Biochemist: How does a binder cover a mostly helical surface where greasy side chains lie among amides and charges? The target is a DUF4935 domain-containing protein from Nostocales.

Its sequence: MLTLYIETNFFIDFAKNQDQKTEKLVYPQDPEATAILNIATPAICCMESLSVLESERNRSNRFGDNLKNEVKKLKGDVNSQYSREIKQCLEQALIKNNERINEINTRLFDVLEWATNNVELIQLKPDIIQVWKTNLLLILQIT

The starting minibinder: SAEEEMKQIIVDLLRALKPISVQMHAVLSQMYAGEISEEEAEAQLDALAALAQEKFAEFDRKMEEYFARN

Modelled complex:
């Protein structure tokens, strides 16, 4: 039995659709080839990934607020074709930013559900949960 | 088993948070489409954030009880 340990970055990479290897492990083309593989993760990593995503959501919402402010500035400049075109582009960026956030959130919930069904969740001591709560209160930059 | 109990606590949180996330997306979509005002959207998003915080608080209580038993 081969055991593969995954952690928080695995879930985030899947949610952001940034790594084909994570996609192939979650949705394998050959399930029998992966059936001999035991996958395990500390349960805290599932919860840490939700905290990381909340931080990403807050950053994306601040970006959205900046876009809205630029749209408001351009609203009064009705005589410039370039101002009208920039305003339209920024309005589309707002819509796409919201769709991107929704895609990431949906994929995170999907991979976490997959983990609860397909991955061994390693139990954690109460001390680790308190560290997770503390990290949730901190703003983290995720690249 | 203790593993299954922890798993269920996590699943309960995920099931509670997913529809809140979907509703937040819908509120923002309605705002950008002009169907609701920014003020209406902000009020709805604040309510959804408070509901999410309630779900995290319920999760915290369940985890504390779980560790007290295990």
């Amino acid at each position: 039995m081969l055991t593969l340990y995954i952690e928080t970055n695995f879930f985030i990479d899947f949610a952001k659709n940034q790594d084909q290897k994570t996609e192939k492990l979650v949705y394998p083309q050959d399930p029998e080839a992966t059936a001999i593989l035991n996958i395990a993760t500390p349960a805290i990593c599932c919860m840490e990934s939700l905290s990381v995503l909340e931080s990403e959501r807050n950053r994306s919402n601040r970006f959205g607020d900046n876009l809205k402010n630029e749209v408001k500035k351009l609203k009064g400049d009705v005589n410039s074709q370039y101002s009208r075109e920039i305003k339209q582009c920024l309005e589309q960026a707002l819509i796409k930013n919201n769709e991107r956030i929704n895609e990431i959130n949906t994929r995170l919930f999907d991979v976490l559900e997959w983990a609860t069904n397909n991955v061994e969740l390693i139990q954690l001591k109460p001390d680790i949960i308190q560290v997770w709560k503390t990290n949730l209160l901190l703003i983290l930059q995720i690249t | 088993s203790a593993e299954e109990e922890m798993k269920q606590i996590i699943v309960d949180l995920l099931r509670a948070l997913k529809p809140i996330s979907v509703q937040m997306h819908a509120v923002l979509s309605q705002m950008y489409a002009g169907e609701i005002s920014e003020e209406e959207a902000e009020a709805q998003l604040d309510a959804l954030a408070a509901l999410a915080q309630e779900k995290f608080a319920e999760f915290d209580r369940k985890m504390e009880e779980y560790f007290a038993r295990n």

Structural biologist: It has to bury hydrocarbon while leaving polar groups a partner or access to water. All structures and outcomes here are computed, with no affinity measurements behind them.

Biochemist: What does alanine 2 to tyrosine do, at the start of the binder's first helix?

Structural biologist: Predicted affinity is about unchanged. Tyrosine reaches target Gln123 where alanine has no steady partner, but to no evident benefit. The starting design remains our template, the best so far.

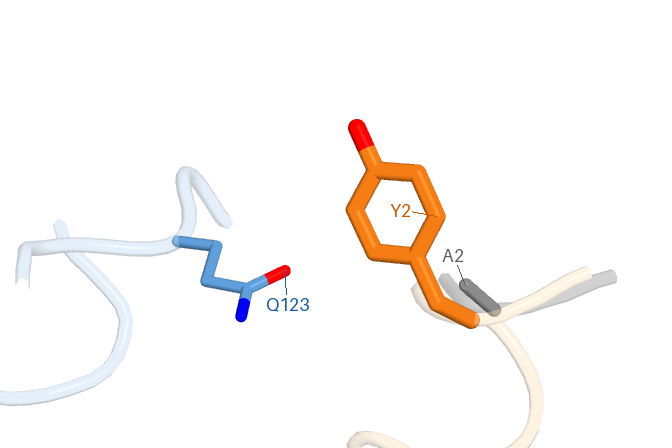
Alanine 2 to tyrosine near target Gln123, with the old side chain gray, the new orange and target residues blue. The close-ups each come from a single predicted structure, whose polar contacts are dashed; the text counts only contacts that most of the models share.

Biochemist: And leucine 17 to methionine with tyrosine 32 to isoleucine, along that helix?

Structural biologist: This variant is expected to be a much weaker binder. Position 17 still meets target Phe109, and position 32 target Leu94 and Asn98, but binder His25 loses its backbone hydrogen bond to Asn98. The new shapes may seat the helix differently; neither mutation can be singled out.

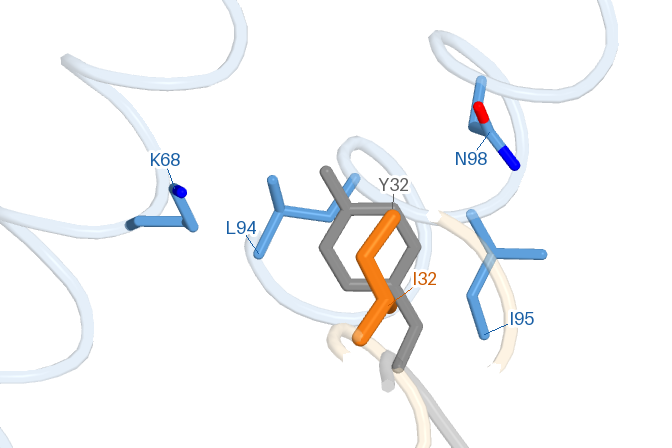
Tyrosine 32 to isoleucine, with target Lys68, Leu94, Ile95 and Asn98.

Biochemist: Suppose alanine 2 to tyrosine accompanies leucine 28 to methionine?

Structural biologist: Predicted affinity holds level, so the template stays. Tyr2 now has no steady contact, and Met28 only grazes target Asn61 and Asn98, whereas leucine rests against Asn98. Two hydrogen bonds disappear elsewhere, while binder Met63 gains target Leu124.

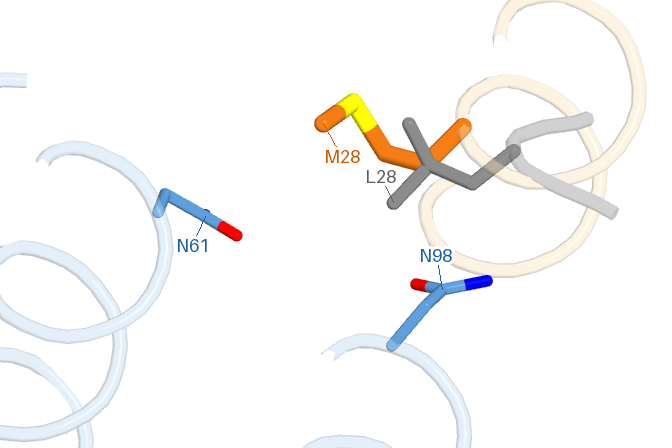
Leucine 28 to methionine, with target Asn61 and Asn98.

Biochemist: What about methionine 6 to tyrosine with lysine 18 to glutamine?

Structural biologist: Predicted affinity falls sharply, and the binder cannot be placed reliably. In the template's first helix, Met6 touches target Gln123, while Lys18 lies against target Phe109 and pairs with Asp110. Losing that salt bridge or fitting a bulky ring could be responsible.

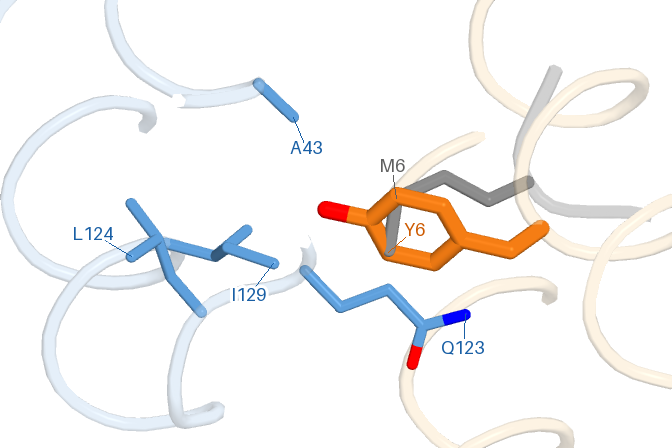
Methionine 6 to tyrosine, with target Ala43, Gln123, Leu124 and Ile129.

Biochemist: Take one mutation in each helix: lysine 7 to asparagine and tyrosine 66 to threonine.

Structural biologist: A much weaker binder is expected. Position 7 trades packing against target Thr116 and Leu121 for a hydrogen bond to Leu121's backbone, and position 66 loses its bond to target Gln123. Farther off, binder Leu14 leaves target Phe109 and binder His25 stops bonding to target Asn98, suggesting a widespread disturbance.

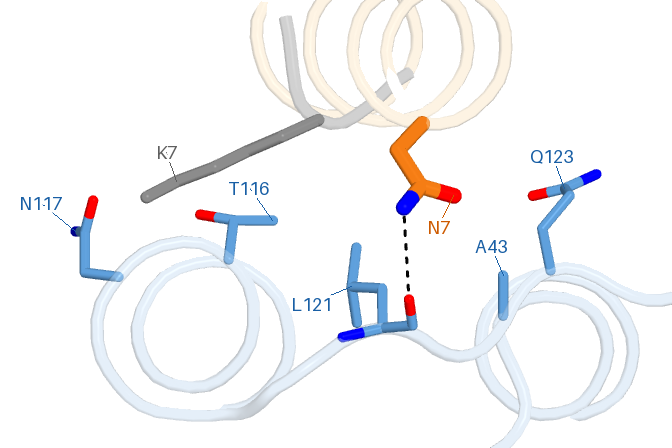
Lysine 7 to asparagine, with target Thr116, Leu121 and Gln123.

Biochemist: How about methionine 24 to glutamine with glutamine 30 to lysine, in the first helix?

Structural biologist: Predicted affinity rises, and this becomes the template. Methionine merely brushes target Arg57, whereas glutamine's amide hydrogen-bonds to it. Position 30 has no steady contact either way. The new bond may help, but the mutations' effects cannot be separated.

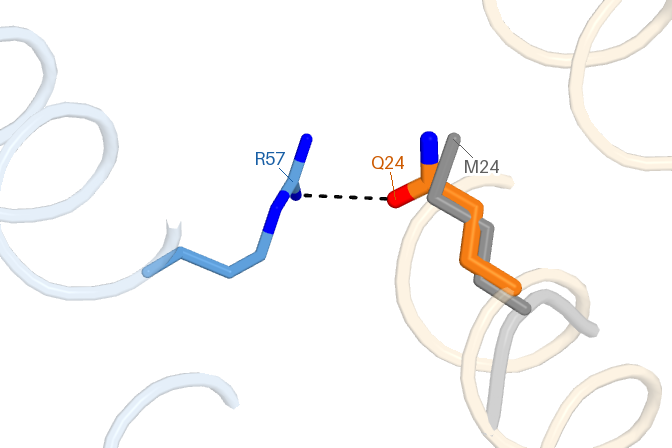
Methionine 24 to glutamine, with target Arg57.

Biochemist: Then leucine 14 to histidine with phenylalanine 67 to tyrosine?

Structural biologist: Expected binding is much the same, and neither is kept. Histidine, midway along the first helix, retains leucine's contacts with target Leu50, Phe109 and Leu112 and adds Glu113. Tyr67, late in the second, keeps target Ile129 and adds Pro126. Both rings seem adequate packing substitutes.

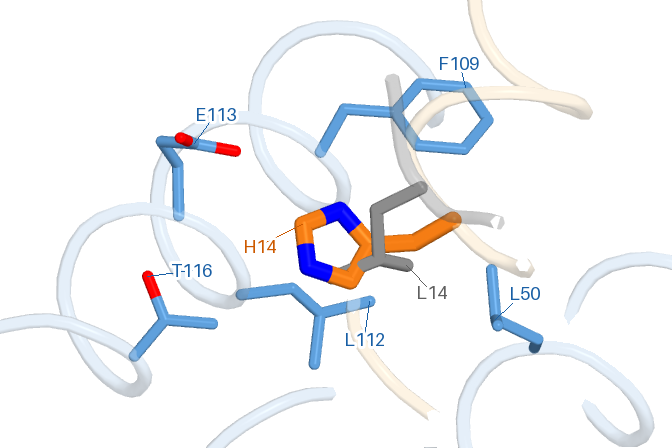
Leucine 14 to histidine, with target Leu50, Phe109, Leu112 and Glu113.

Biochemist: And leucine 14 to lysine alone?

Structural biologist: Predicted affinity falls steeply, with no dependable binding arrangement. Lysine would bring a charge among target Leu50, Phe109 and Leu112. Stripping water from that charge is probably costly, a penalty that leucine and neutral histidine avoid.

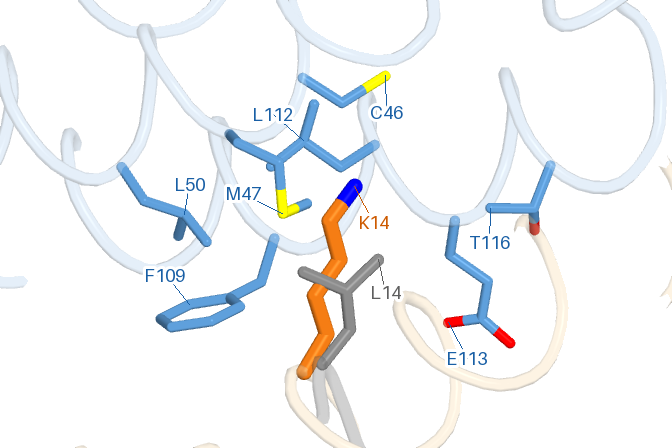
Leucine 14 to lysine, laid onto the template's pose, with target Leu50, Phe109 and Leu112.

Biochemist: What comes of valine 11 to leucine with glutamate 42 to glutamine?

Structural biologist: This variant is expected to be a stronger binder and becomes the template. Position 11 moves from target Thr116 to Glu113, while binder Glu3 and Lys7 gain hydrogen bonds to the target backbone at Leu121 and Val119. Leucine's longer reach may help, although the second-helix mutation, without steady contacts before or after, could contribute.

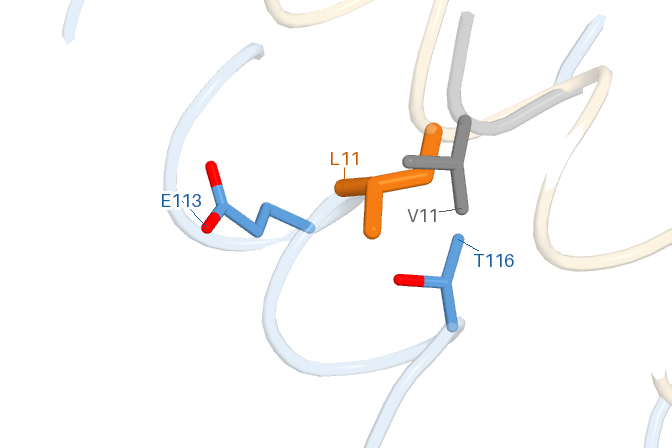
Valine 11 to leucine, with target Glu113 and Thr116.

Biochemist: How does tyrosine 32 to glutamate fare?

Structural biologist: Predicted affinity hardly moves, so tyrosine stays. Packing against target Leu94 and Asn98 gives way to a salt bridge with target Lys68, and the binder shifts, losing those two new backbone bonds. Gains and losses may cancel.

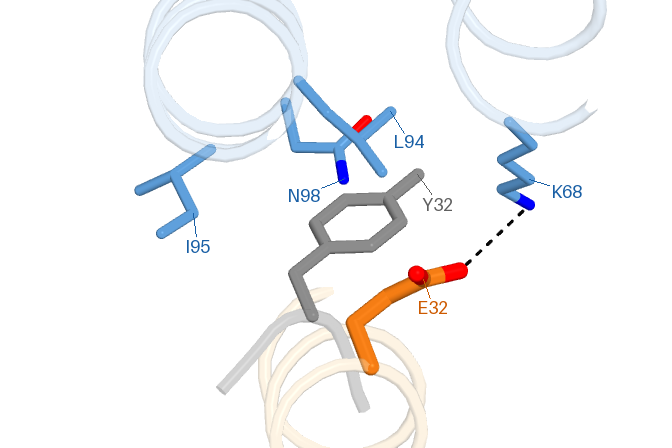
Tyrosine 32 to glutamate, with target Lys68, Leu94 and Asn98.

Biochemist: What about alanine 2 to isoleucine with leucine 11 to valine?

Structural biologist: A weaker binder is expected. Position 2 still only skims target Gln123. Valine returns from target Glu113 to Thr116, and the bonds from binder Glu3 and Lys7 to the target backbone vanish. That fits a preference for leucine, though again two mutations travel together.

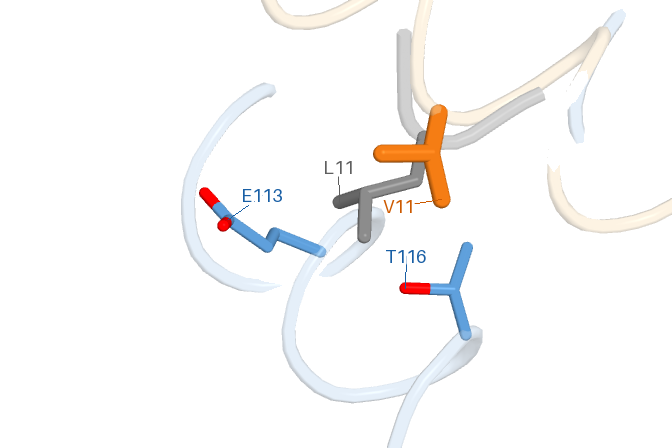
Leucine 11 to valine, with target Glu113 and Thr116.

Biochemist: And tyrosine 66 to glutamate, near the second helix's end?

Structural biologist: Predicted affinity rises, giving a new template. The hydrogen bond to target Gln123 goes, and glutamate finds no steady partner. Instead the binder shifts, bringing its Met6 onto target Lys125 and Pro126, and its Ile10 onto target Trp132. The benefit plausibly comes from this repacking.

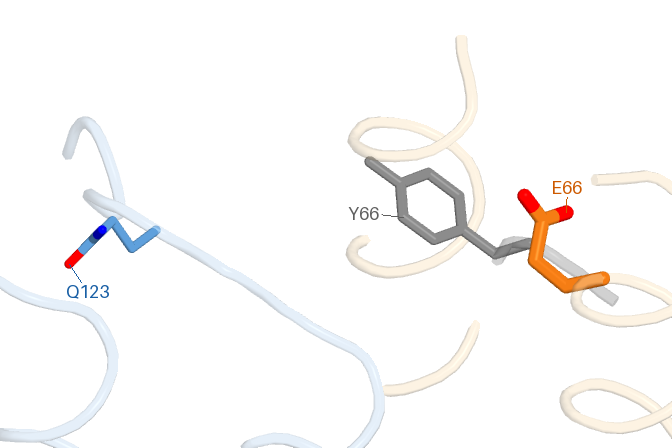
Tyrosine 66 to glutamate, with target Gln123.

Biochemist: Back in the first helix, histidine 25 to threonine?

Structural biologist: Predicted affinity falls. Histidine's side chain hydrogen-bonds to target Asn98 and Asn105 and lies against Ile101 and Asn102. Threonine keeps the backbone bond to Asn98 and bonds to Asn102, but seems too short to span the same patch.

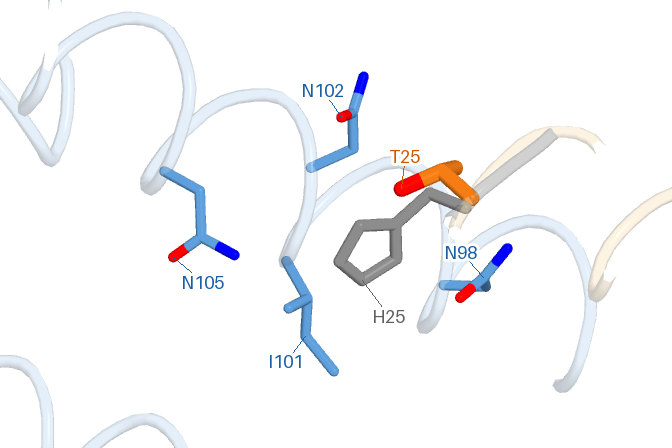
Histidine 25 to threonine, with target Asn98, Ile101, Asn102 and Asn105.

Biochemist: Consider glutamine 24 to methionine with phenylalanine 56 to methionine.

Structural biologist: Expected binding is similar, and the template stands. In the shifted arrangement, Gln24 bonds to target Leu140's backbone and touches Ile142; methionine nestles against both. In the second helix, Met56 preserves phenylalanine's contacts with target Lys133, Leu136 and Leu137. Flexible nonpolar chains apparently suffice in this pairing.

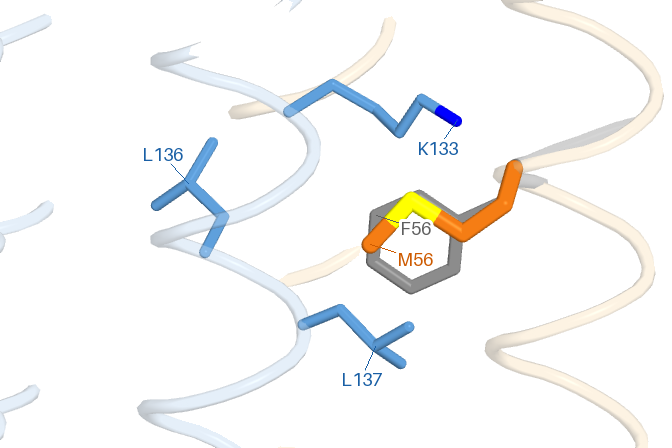
Phenylalanine 56 to methionine, with target Lys133, Leu136 and Leu137.

Biochemist: What happens with leucine 28 to tyrosine and aspartate 60 to glutamate?

Structural biologist: The variant is expected to be a weaker binder. Position 28 leaves target Asn98 and Ile142 for Asn61, and Glu60 touches target Lys133 without aspartate's salt bridge. The binder shifts, pulling its Met6 off target Leu124, Lys125 and Pro126. Either larger side chain might spoil the fit.

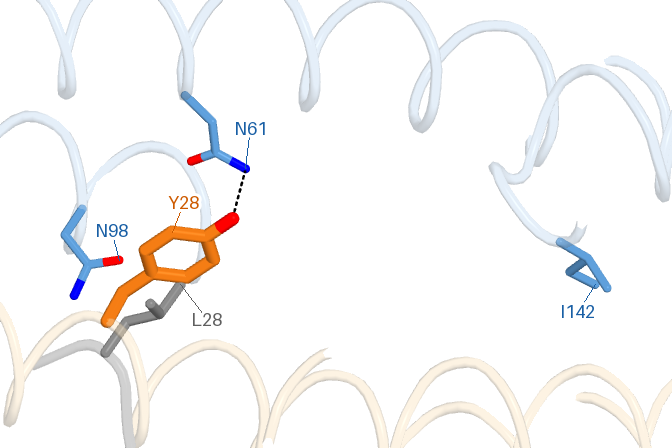
Leucine 28 to tyrosine, with target Asn61, Asn98 and Ile142.

Biochemist: And lysine 18 to leucine with isoleucine 20 to valine?

Structural biologist: Here predicted affinity falls. Leucine keeps target Phe109 and adds Thr106, but cannot form lysine's salt bridge with Asp110. The shorter valine loses isoleucine's contact with target Leu140. Either loss could matter.

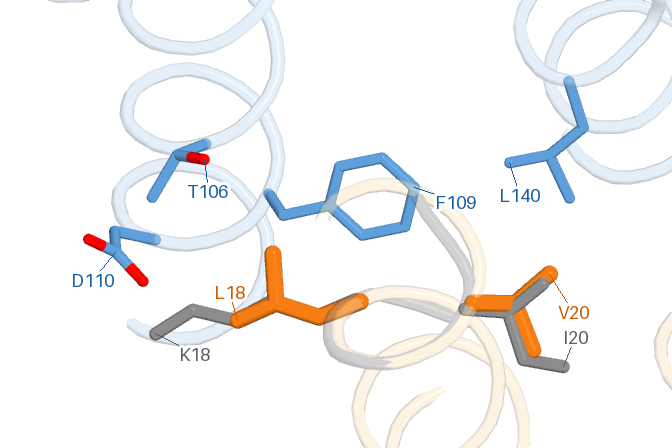
Lysine 18 to leucine and isoleucine 20 to valine, with target Thr106, Phe109, Asp110 and Leu140.

Biochemist: Which design comes out best?

Structural biologist: The template carrying Leu11, Gln24, Lys30, Gln42 and Glu66. It is expected to be a much stronger binder than the start, and its interface is confidently modelled.

Its sequence: SAEEEMKQIILDLLRALKPISVQQHAVLSKMYAGEISEEEAQAQLDALAALAQEKFAEFDRKMEEEFARN

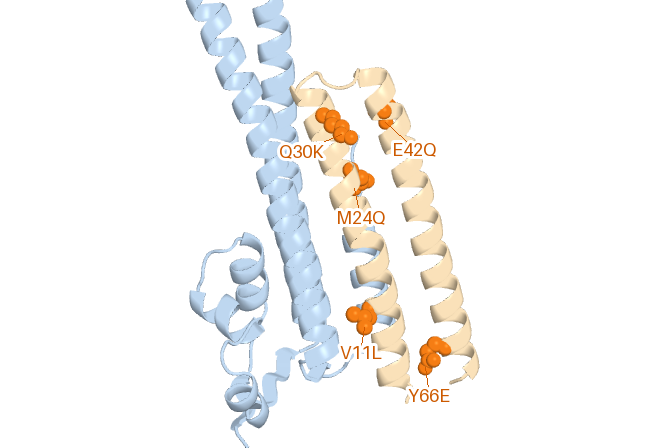
The final complex, with the target pale blue, the binder pale orange and side chains differing from the start as orange spheres.

Biochemist: So what does this target want from a binder?

Structural biologist: The predictions favor a nonpolar face. Binder Met6 and Ile10 cover the region around target Pro126, Ile129 and Trp132, while binder Leu14 and Leu17 meet target Phe109 and Leu136. The second helix adds Phe56, Phe59 and Met63. Leucine looks preferable to valine at binder position 11, and glutamate beats tyrosine at 66, apparently indirectly.

They also favor polar partners with suitable reach: binder His25 for target Asn98 and Asn105, binder Lys18 for target Asp110, and binder Asp60 for target Lys133. Binder positions 2, 24, 32 and 56 allow some variety.

They disfavor lysine at binder position 14 and threonine at 25. Removing the charge at 18, shortening 7 or 20, and enlarging 28 or 60 also look risky, though that evidence comes only from paired mutations.